# Design review: a nanobody against bacterial holo-[acyl-carrier-protein] synthase

## The starting design and how it sat

The starting design was a 122-residue nanobody modelled against bacterial holo-[acyl-carrier-protein] synthase. Nothing was measured experimentally: all structures and binding effects are computational predictions. Residues are numbered sequentially along each chain, not by an antibody scheme.

Target sequence: MIIGIGTDLCNIDRITTILGKKESGRFIKRLFSCEEIEASSAFSMTKAAFFAKRFAAKEAFVKALGTGFRHSISFQDISISNDSLGAPKVNISGKAALLLEEKKPPRHTLSIHLSLSDDHPWALAFVVIEACPE

Starting nanobody: QVQLVESGGGLVQAGGSLRLSCAASGRTSSVNIFGWFRQAPGKERDIVAAIEPSSGRLYYADSVKGRFTISRDNAKNTVYLQMNSLKPEDTAVYYCNAIPIDNETNKVSSSWGQGTQVTVSS

Predicted complex (target, then binder):
Amino acid sequence: MIIGIGTDLCNIDRITTILGKKESGRFIKRLFSCEEIEASSAFSMTKAAFFAKRFAAKEAFVKALGTGFRHSISFQDISISNDSLGAPKVNISGKAALLLEEKKPPRHTLSIHLSLSDDHPWALAFVVIEACPE
Amino acid sequence: QVQLVESGGGLVQAGGSLRLSCAASGRTSSVNIFGWFRQAPGKERDIVAAIEPSSGRLYYADSVKGRFTISRDNAKNTVYLQMNSLKPEDTAVYYCNAIPIDNETNKVSSSWGQGTQVTVSS
Repeated sequence: MIIGIGTDLCNIDRITTILGKKESGRFIKRLFSCEEIEASSAFSMTKAAFFAKRFAAKEAFVKALGTGFRHSISFQDISISNDSLGAPKVNISGKAALLLEEKKPPRHTLSIHLSLSDDHPWALAFVVIEACPE
Repeated sequence: QVQLVESGGGLVQAGGSLRLSCAASGRTSSVNIFGWFRQAPGKERDIVAAIEPSSGRLYYADSVKGRFTISRDNAKNTVYLQMNSLKPEDTAVYYCNAIPIDNETNKVSSSWGQGTQVTVSS
């Protein structure tokens, strides 16, 4: 059964502006994991789109979780990676993982589905959280 | 897989203390978070406290902050919940939980103990 759905749009041009600022390194380190930052080096010409999609993914996940930001979920608790075929994966830790576990029905496994797209100036993310009986 | 066995529950008067233990066995090195949850009769299961082994980060529910302490002994593969200044509203079954690191699948599963009863009388 579906226990949560979330979507978010992120304006890539806002990310481009942030990346051009003196403080960009601090901003990026607050929002993205070391793994995400390292992966961005392969996207030097499209770095703003890379980060915009991952920002949208984290926002979409929090919306799908349904707890809102009142529970102080850190952006560092949510990390986006890709498998060998390039499909995006969500890695959950910290407070986000605990809230997700609290929401999970007994004797179920959760599946987190993520889709990313961009069409300048927009980055889009969709998250579906599905609970399946064990 | 990780197996979890809780102990240390019991009956205690308000203001008293208890220490819960959770013995973990199996693939404990892959665990991302160890947690304590509780369920009172007729209520949903709530998070109490958690520890992230890799970072040492600790999490507490607001209702127990300052009264409960979570800790971990790596050598014994045991997670503890020290409960001080107990209140009647702390009465519940307490469950130990382990959430594994999952960097290779889109699935999240976890392990639960059978629970230990804590009863706080007024």

The binder's Ile33, Ala50 and Tyr59 gathered around target Leu98, on a helix. Further along it, target Glu101 met binder Phe37, Asn97, Ile99, Ser110 and Trp112. In CDR3, binder Asn106 and Val108 paired backbone to backbone with target strand residues Ile112 and Leu110, while Arg57 in CDR2 formed a salt bridge with target Asp77.

Each step made substitutions in the binder and was compared with the baseline, the best design up to that point.

## The helix face and the neighboring strands

Step 1 put I33V/Y59F/S110R on the binder, and predicted binding fell sharply. No reliable pose emerged. Binder Ile33 and Tyr59 had both rested on target Gly94 and Leu98, and Ser110 had hydrogen-bonded to target Glu101. Trimming the isoleucine or swapping a compact serine for arginine could have upset the fit, but the effects could not be separated.

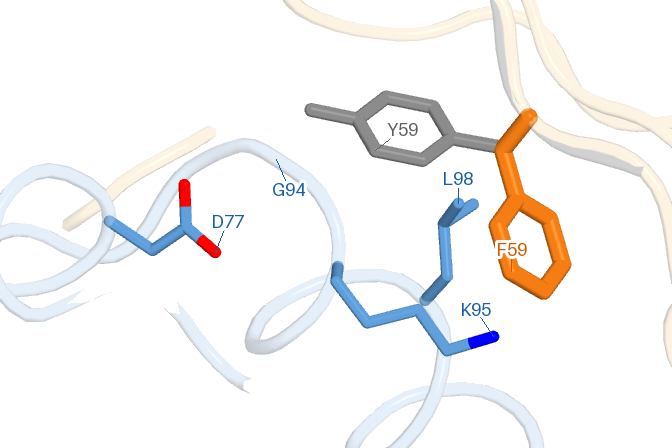
Y59F laid onto the earlier pose near target Asp77, Gly94, Lys95 and Leu98, with the old side chain gray, the new one orange and target residues blue. These views use one predicted model apiece and draw its polar contacts as dashes; the text goes by what most predictions agree on, which may be fewer bonds.

With A50P/N103R in step 2, the binder was predicted to track the baseline closely. Proline kept alanine's contact with target Leu98, and binder Arg103 only grazed target Lys89 and Asn91. A few contacts appeared elsewhere while others vanished, including binder Arg57's salt bridge. The starting design remained the baseline.

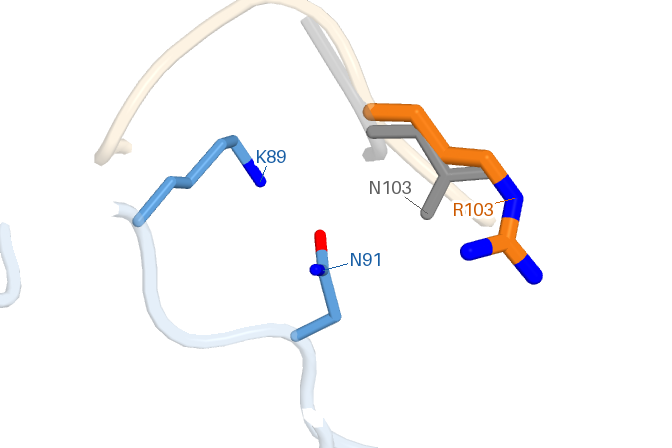
N103R beside target Lys89 and Asn91.

Y59F/S109R, in step 3, appeared to improve predicted binding, and both substitutions were carried forward. Binder Phe59 covered target Gly94, Lys95 and Leu98 as tyrosine had, suggesting that the ring mattered more than the hydroxyl. Binder Arg109 brushed target Thr109, as serine had, and also Glu134. Attraction to that acid may have helped, but contacts so similar did not explain the gain.

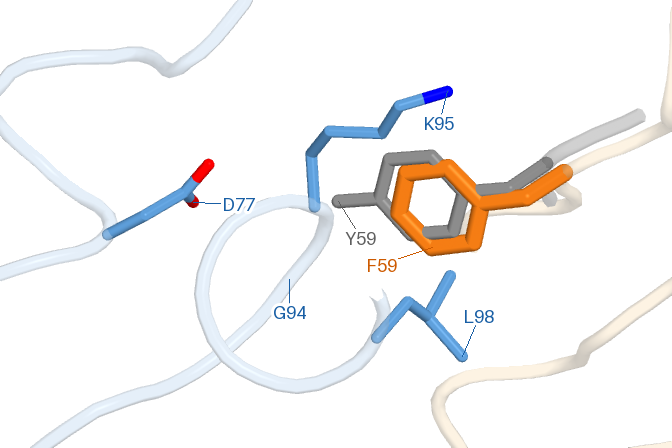
Y59F with target Asp77, Gly94, Lys95 and Leu98.

For I33Y/F59Y/N106Q in step 4, the computed call was much worse. The complex could not be modelled with confidence. The variant enlarged binder residue 33 beside target Leu98, restored the hydroxyl at 59 and lengthened residue 106, which had lain against target Lys89 and Ile112. No single cause could be identified.

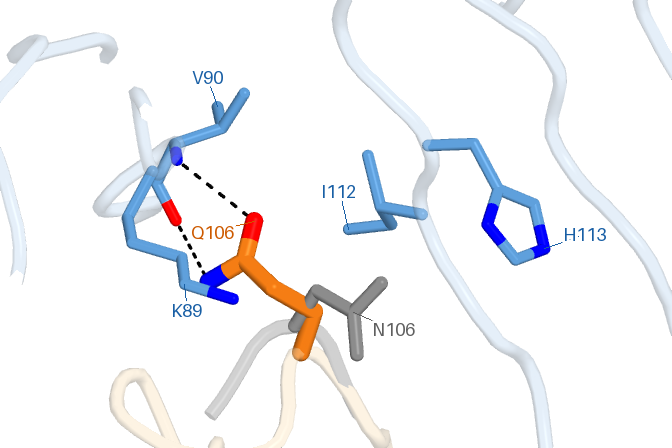
N106Q near target Lys89, Val90, Ile112 and His113.

## Asp77 and the approach to the helix

In step 5, R57Q/N103Q was predicted to compromise binding. Neutral Gln57 on the binder gave up the salt bridge to target Asp77 and found no lasting replacement. Binder Gln103, where asparagine had held no stable contact, gained hydrogen bonds involving target Lys89 and Ile92, while binder Ser110 lost its bond to target Lys104. The lost charge pair may have contributed, although it had also disappeared in step 2 without evident cost.

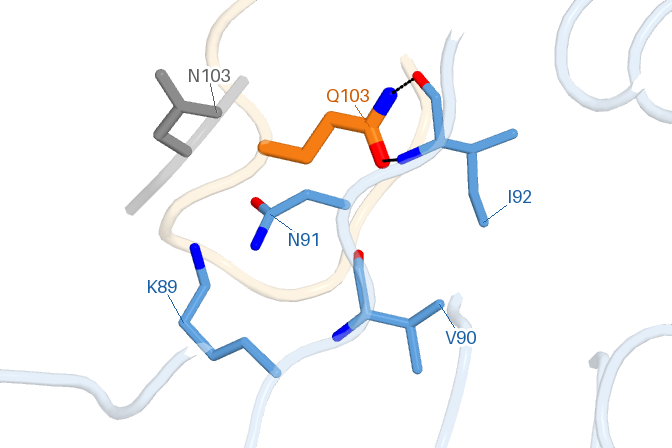
N103Q alongside target Lys89, Val90, Asn91 and Ile92.

Step 6 placed I33Y/R57K/F59Y on the binder, and predicted binding dropped steeply. There was no dependable pose. Lysine preserved the charge facing target Asp77, though with less reach than arginine. As in step 4, tyrosines occupied both 33 and 59 on the binder, so crowding around target Gly94 and Leu98 was one possible explanation.

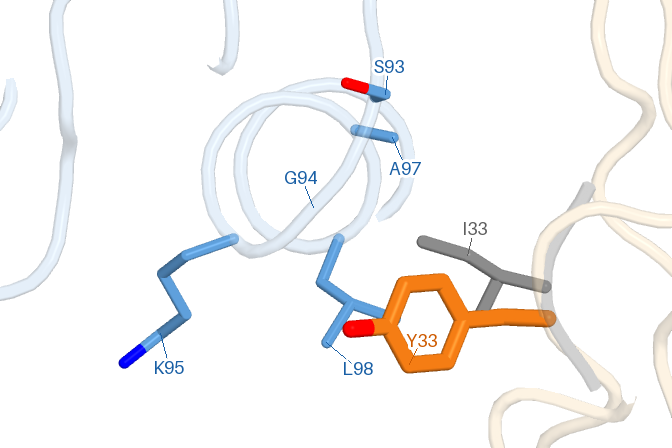
I33Y near target Ser93, Gly94, Lys95, Ala97 and Leu98.

## CDR3 along the strand edge

With P100L/D102N/N106Q in step 7, the binder was expected to outbind the baseline by a wide margin, and all three were carried forward. Binder Gln106 kept the backbone pairing with target Ile112 and the contact with Lys89. It traded asparagine's other Ile112 contacts for packing on target Val90 and a hydrogen bond to that backbone, plausibly through its longer reach.

Neither Leu100 nor Asn102 on the binder held a steady target contact, but removing a proline and a charge may have let the loop settle differently. Binder Asn103 and Lys107 gained hydrogen bonds to target Asn91 and Ser111, respectively, while binder Asn32 lost its bond to target Ile92. The credit belonged to the three substitutions together.

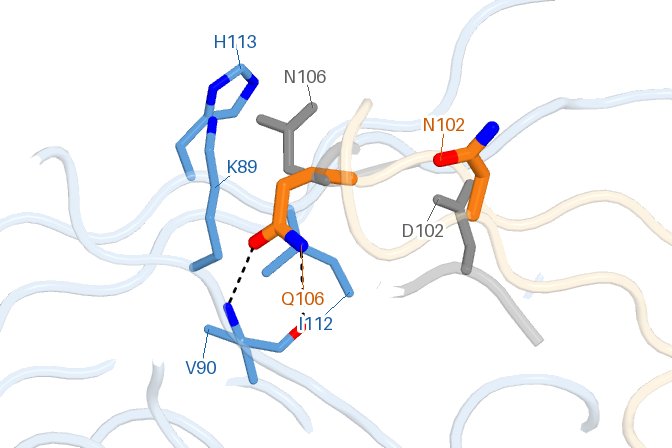
N106Q and D102N with target Lys89, Val90, Ile112 and His113.

N103S/V108A, in step 8, appeared to have little effect on predicted binding and was not retained. Binder Ser103 still hydrogen-bonded to target Asn91. Binder Ala108 lost valine's contact with target Leu100 but kept the backbone bond to target Leu110. Main-chain pairing therefore seemed more important here than side-chain bulk.

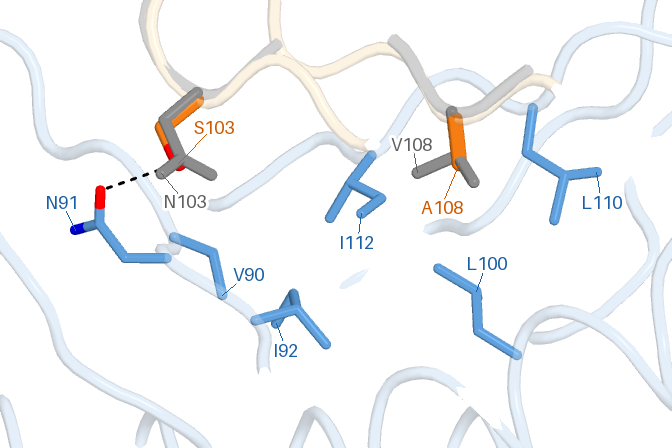
V108A and N103S among target Val90, Asn91, Ile92, Leu100, Leu110 and Ile112.

The computed call on N103Y/V108I/S110G in step 9 was far worse. Binder Tyr103 still lay against target Asn91, but hydrogen-bonded to the target's Ile92 backbone instead. Binder Ile108 kept its strand pairing while shifting its packing from target Leu100 to Ile92 and Ile112. Glycine at 110 surrendered serine's hydrogen bonds to target Glu101 and Lys104. That loss, with added loop flexibility, was a plausible cause, though the larger side chains may have shared the blame.

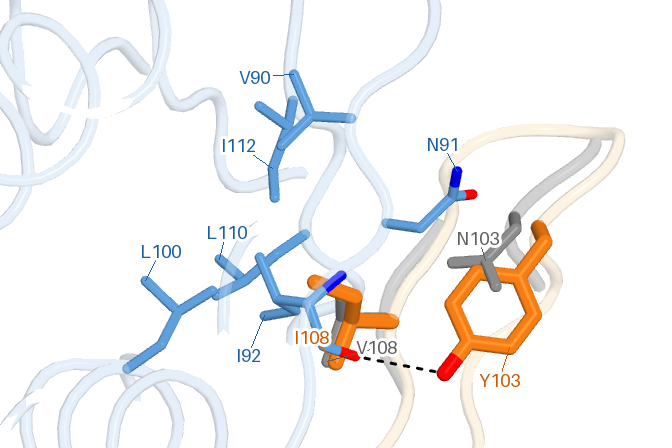
V108I and N103Y with target Val90, Asn91, Ile92, Leu100, Leu110 and Ile112.

## Around Leu98 and Glu101

In step 10, R57K/I99E/S110E was predicted to compromise binding severely. No convincing complex formed. Binder Arg57 had engaged target Asp77 and Ser93, Ile99 had rested on target Leu98 and Glu101, and Ser110 had bonded to that same glutamate. Placing two new acids beside it probably introduced repulsion.

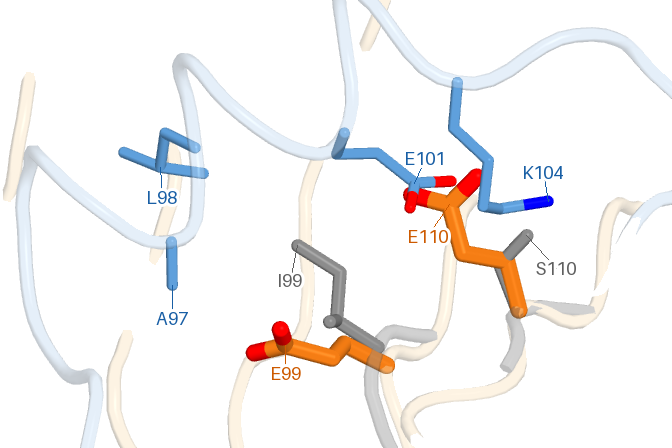
I99E and S110E laid onto the earlier pose near target Ala97, Leu98, Glu101 and Lys104.

Step 11 put I33Y/N103D on the binder; predicted binding stayed about level, and the baseline was unchanged. Binder Tyr33 spread across target Ser93, Ala97 and Leu98 and hydrogen-bonded to the Gly94 backbone, a bond that binder Glu52 lost. Binder Asp103 touched target Asn91 without asparagine's hydrogen bond. Binder Arg57's salt bridge and Ile99's contact with target Leu98 also went. Tyrosine could thus fit at 33, at least with this CDR3 and with Phe59.

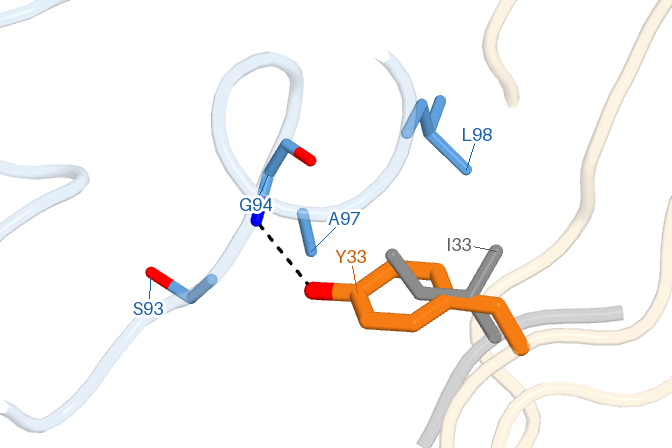
I33Y against target Ser93, Gly94, Ala97 and Leu98.

With I33Y/I99R/N103Y in step 12, the binder was expected to underperform the baseline badly. Its pose was uncertain. Since Tyr33 had just been tolerated, suspicion fell on the other two: a charged arginine replacing the isoleucine against target Leu98, and a bulky ring replacing the asparagine bonded to target Asn91.

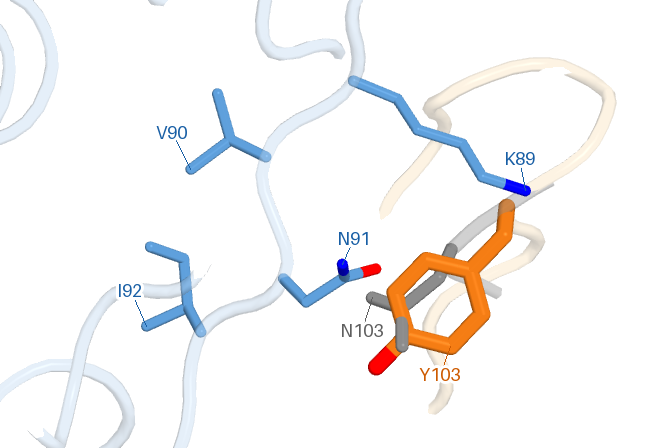
N103Y near target Lys89, Val90, Asn91 and Ile92.

F59T/I99Y, in step 13, appeared to impair predicted binding greatly. The smaller Thr59 on the binder kept target Lys95 and Leu98 but no longer covered Gly94. Binder Tyr99 stayed on target Glu101 but left Leu98 for Ala97, bonding to its backbone. Binder Ile33 also lost both its target contacts. Despite new contacts elsewhere, the nonpolar cluster on the helix seemed to have loosened.

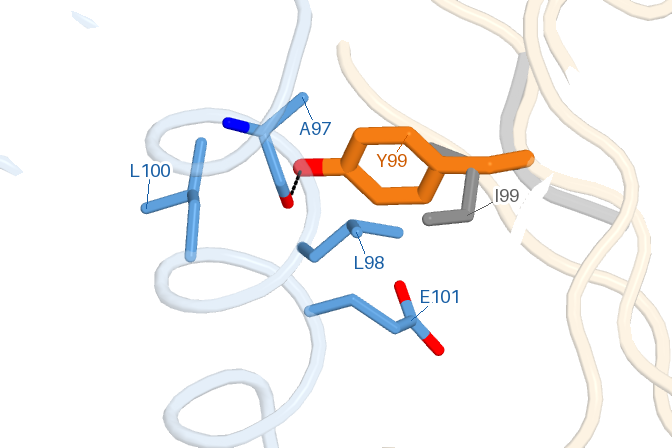
I99Y with target Ala97, Leu98, Leu100 and Glu101.

For I99T/R109L in step 14, the computed call was worse. Binder Thr99 gained a hydrogen bond to target Glu101 but lost Leu98, and binder Ile33 again came away from the helix. Binder Leu109 only skimmed target Lys104 and Thr109, whereas arginine in this baseline had packed against Thr109 and hydrogen-bonded to it. Either change could have outweighed the new bond.

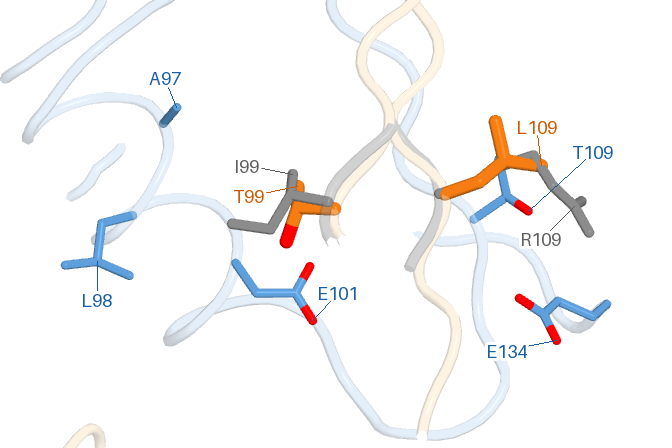
I99T and R109L near target Ala97, Leu98, Glu101, Thr109 and Glu134.

In step 15, F59M/N97R was predicted to weaken binding markedly. Binder Met59 kept target Gly94 and Leu98 but lost Lys95. Binder Arg97 replaced asparagine's hydrogen bond to target Glu101 with a salt bridge, yet brought its charge close to target Lys104. Binder Ile99 lost target Leu98 and Trp112 lost target Glu101, suggesting that the long arginine may have disturbed its neighbors.

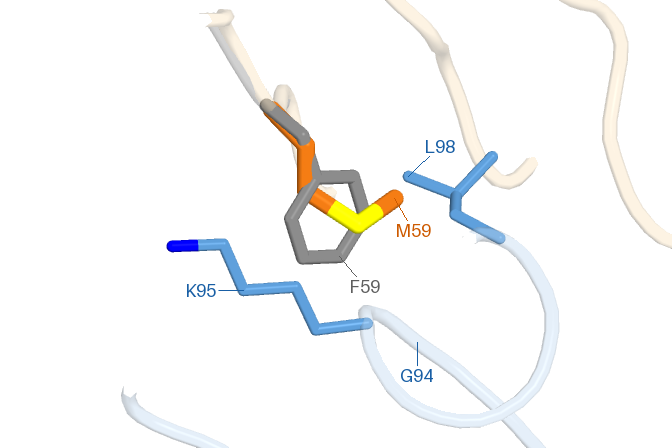
F59M against target Gly94, Lys95 and Leu98.

Step 16 placed N97R/I99N on the binder, and predicted binding went down heavily. Binder Arg97 again formed the salt bridge, while polar Asn99 touched target Glu101 but not Leu98. Binder Phe37 lost target Glu101, and binder Ile47 lost target Glu102. In neither Arg97 variant did the added charge pair make up for the accompanying changes.

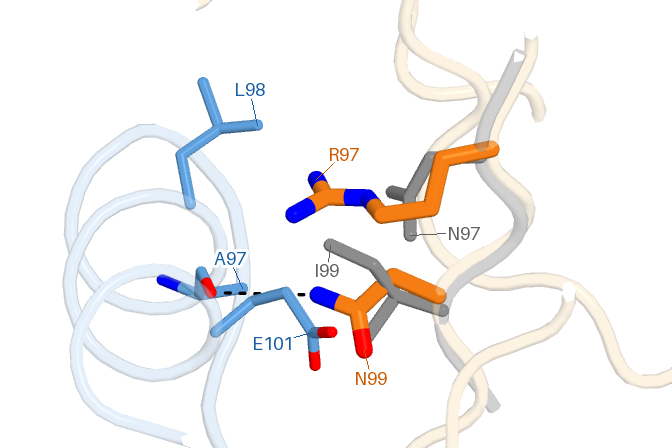
I99N and N97R with target Ala97, Leu98 and Glu101.

## The resulting complex

The best design overall came from step 7 and carried Y59F/P100L/D102N/N106Q/S109R. It was predicted to bind far better than the starting design, with a confidently modelled interface.

Final nanobody: QVQLVESGGGLVQAGGSLRLSCAASGRTSSVNIFGWFRQAPGKERDIVAAIEPSSGRLFYADSVKGRFTISRDNAKNTVYLQMNSLKPEDTAVYYCNAILINNETQKVRSSWGQGTQVTVSS

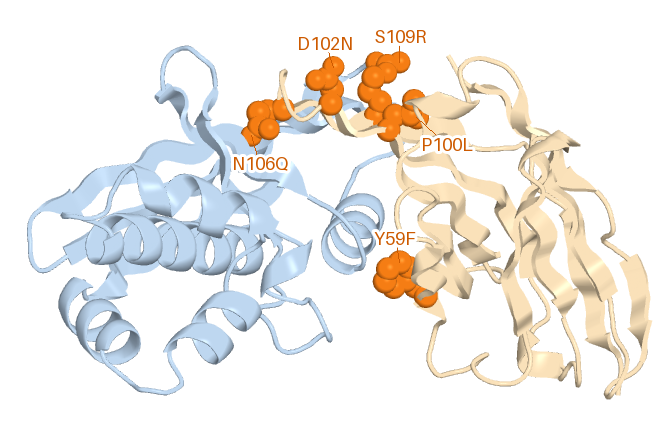
The whole final complex, with the target pale blue, the binder pale orange and side chains that differ from the start as orange spheres.

## What the target wanted from a binder

The predictions favored nonpolar cover over target Leu98 and nearby Gly94, supplied by binder Ile33, Ala50, Phe59 and Ile99. Every variant that replaced Ile99 or removed the ring at 59 fared worse, although each carried other substitutions. Around target Glu101, they favored compact, neutral hydrogen-bonding groups, binder Asn97 and Ser110, flanked by Phe37 and Trp112.

Along the strands, the preferred CDR3 kept its backbone paired with target Leu110 and Ile112, with binder Gln106 reaching target Val90 and Arg109 meeting target Thr109. Binder Leu100 and Asn102 belonged with Gln106, since their contributions were never separated. Binder Arg57 opposite target Asp77 was worth keeping, though its salt bridge seemed dispensable in some variants. Binder position 103 tolerated several polar residues, and 108 tolerated alanine.

The predictions argued against crowding target Glu101 with acids or arginines, removing binder Ser110's hydroxyl, placing tyrosine at 103, or trading packing on target Leu98 for an extra polar contact.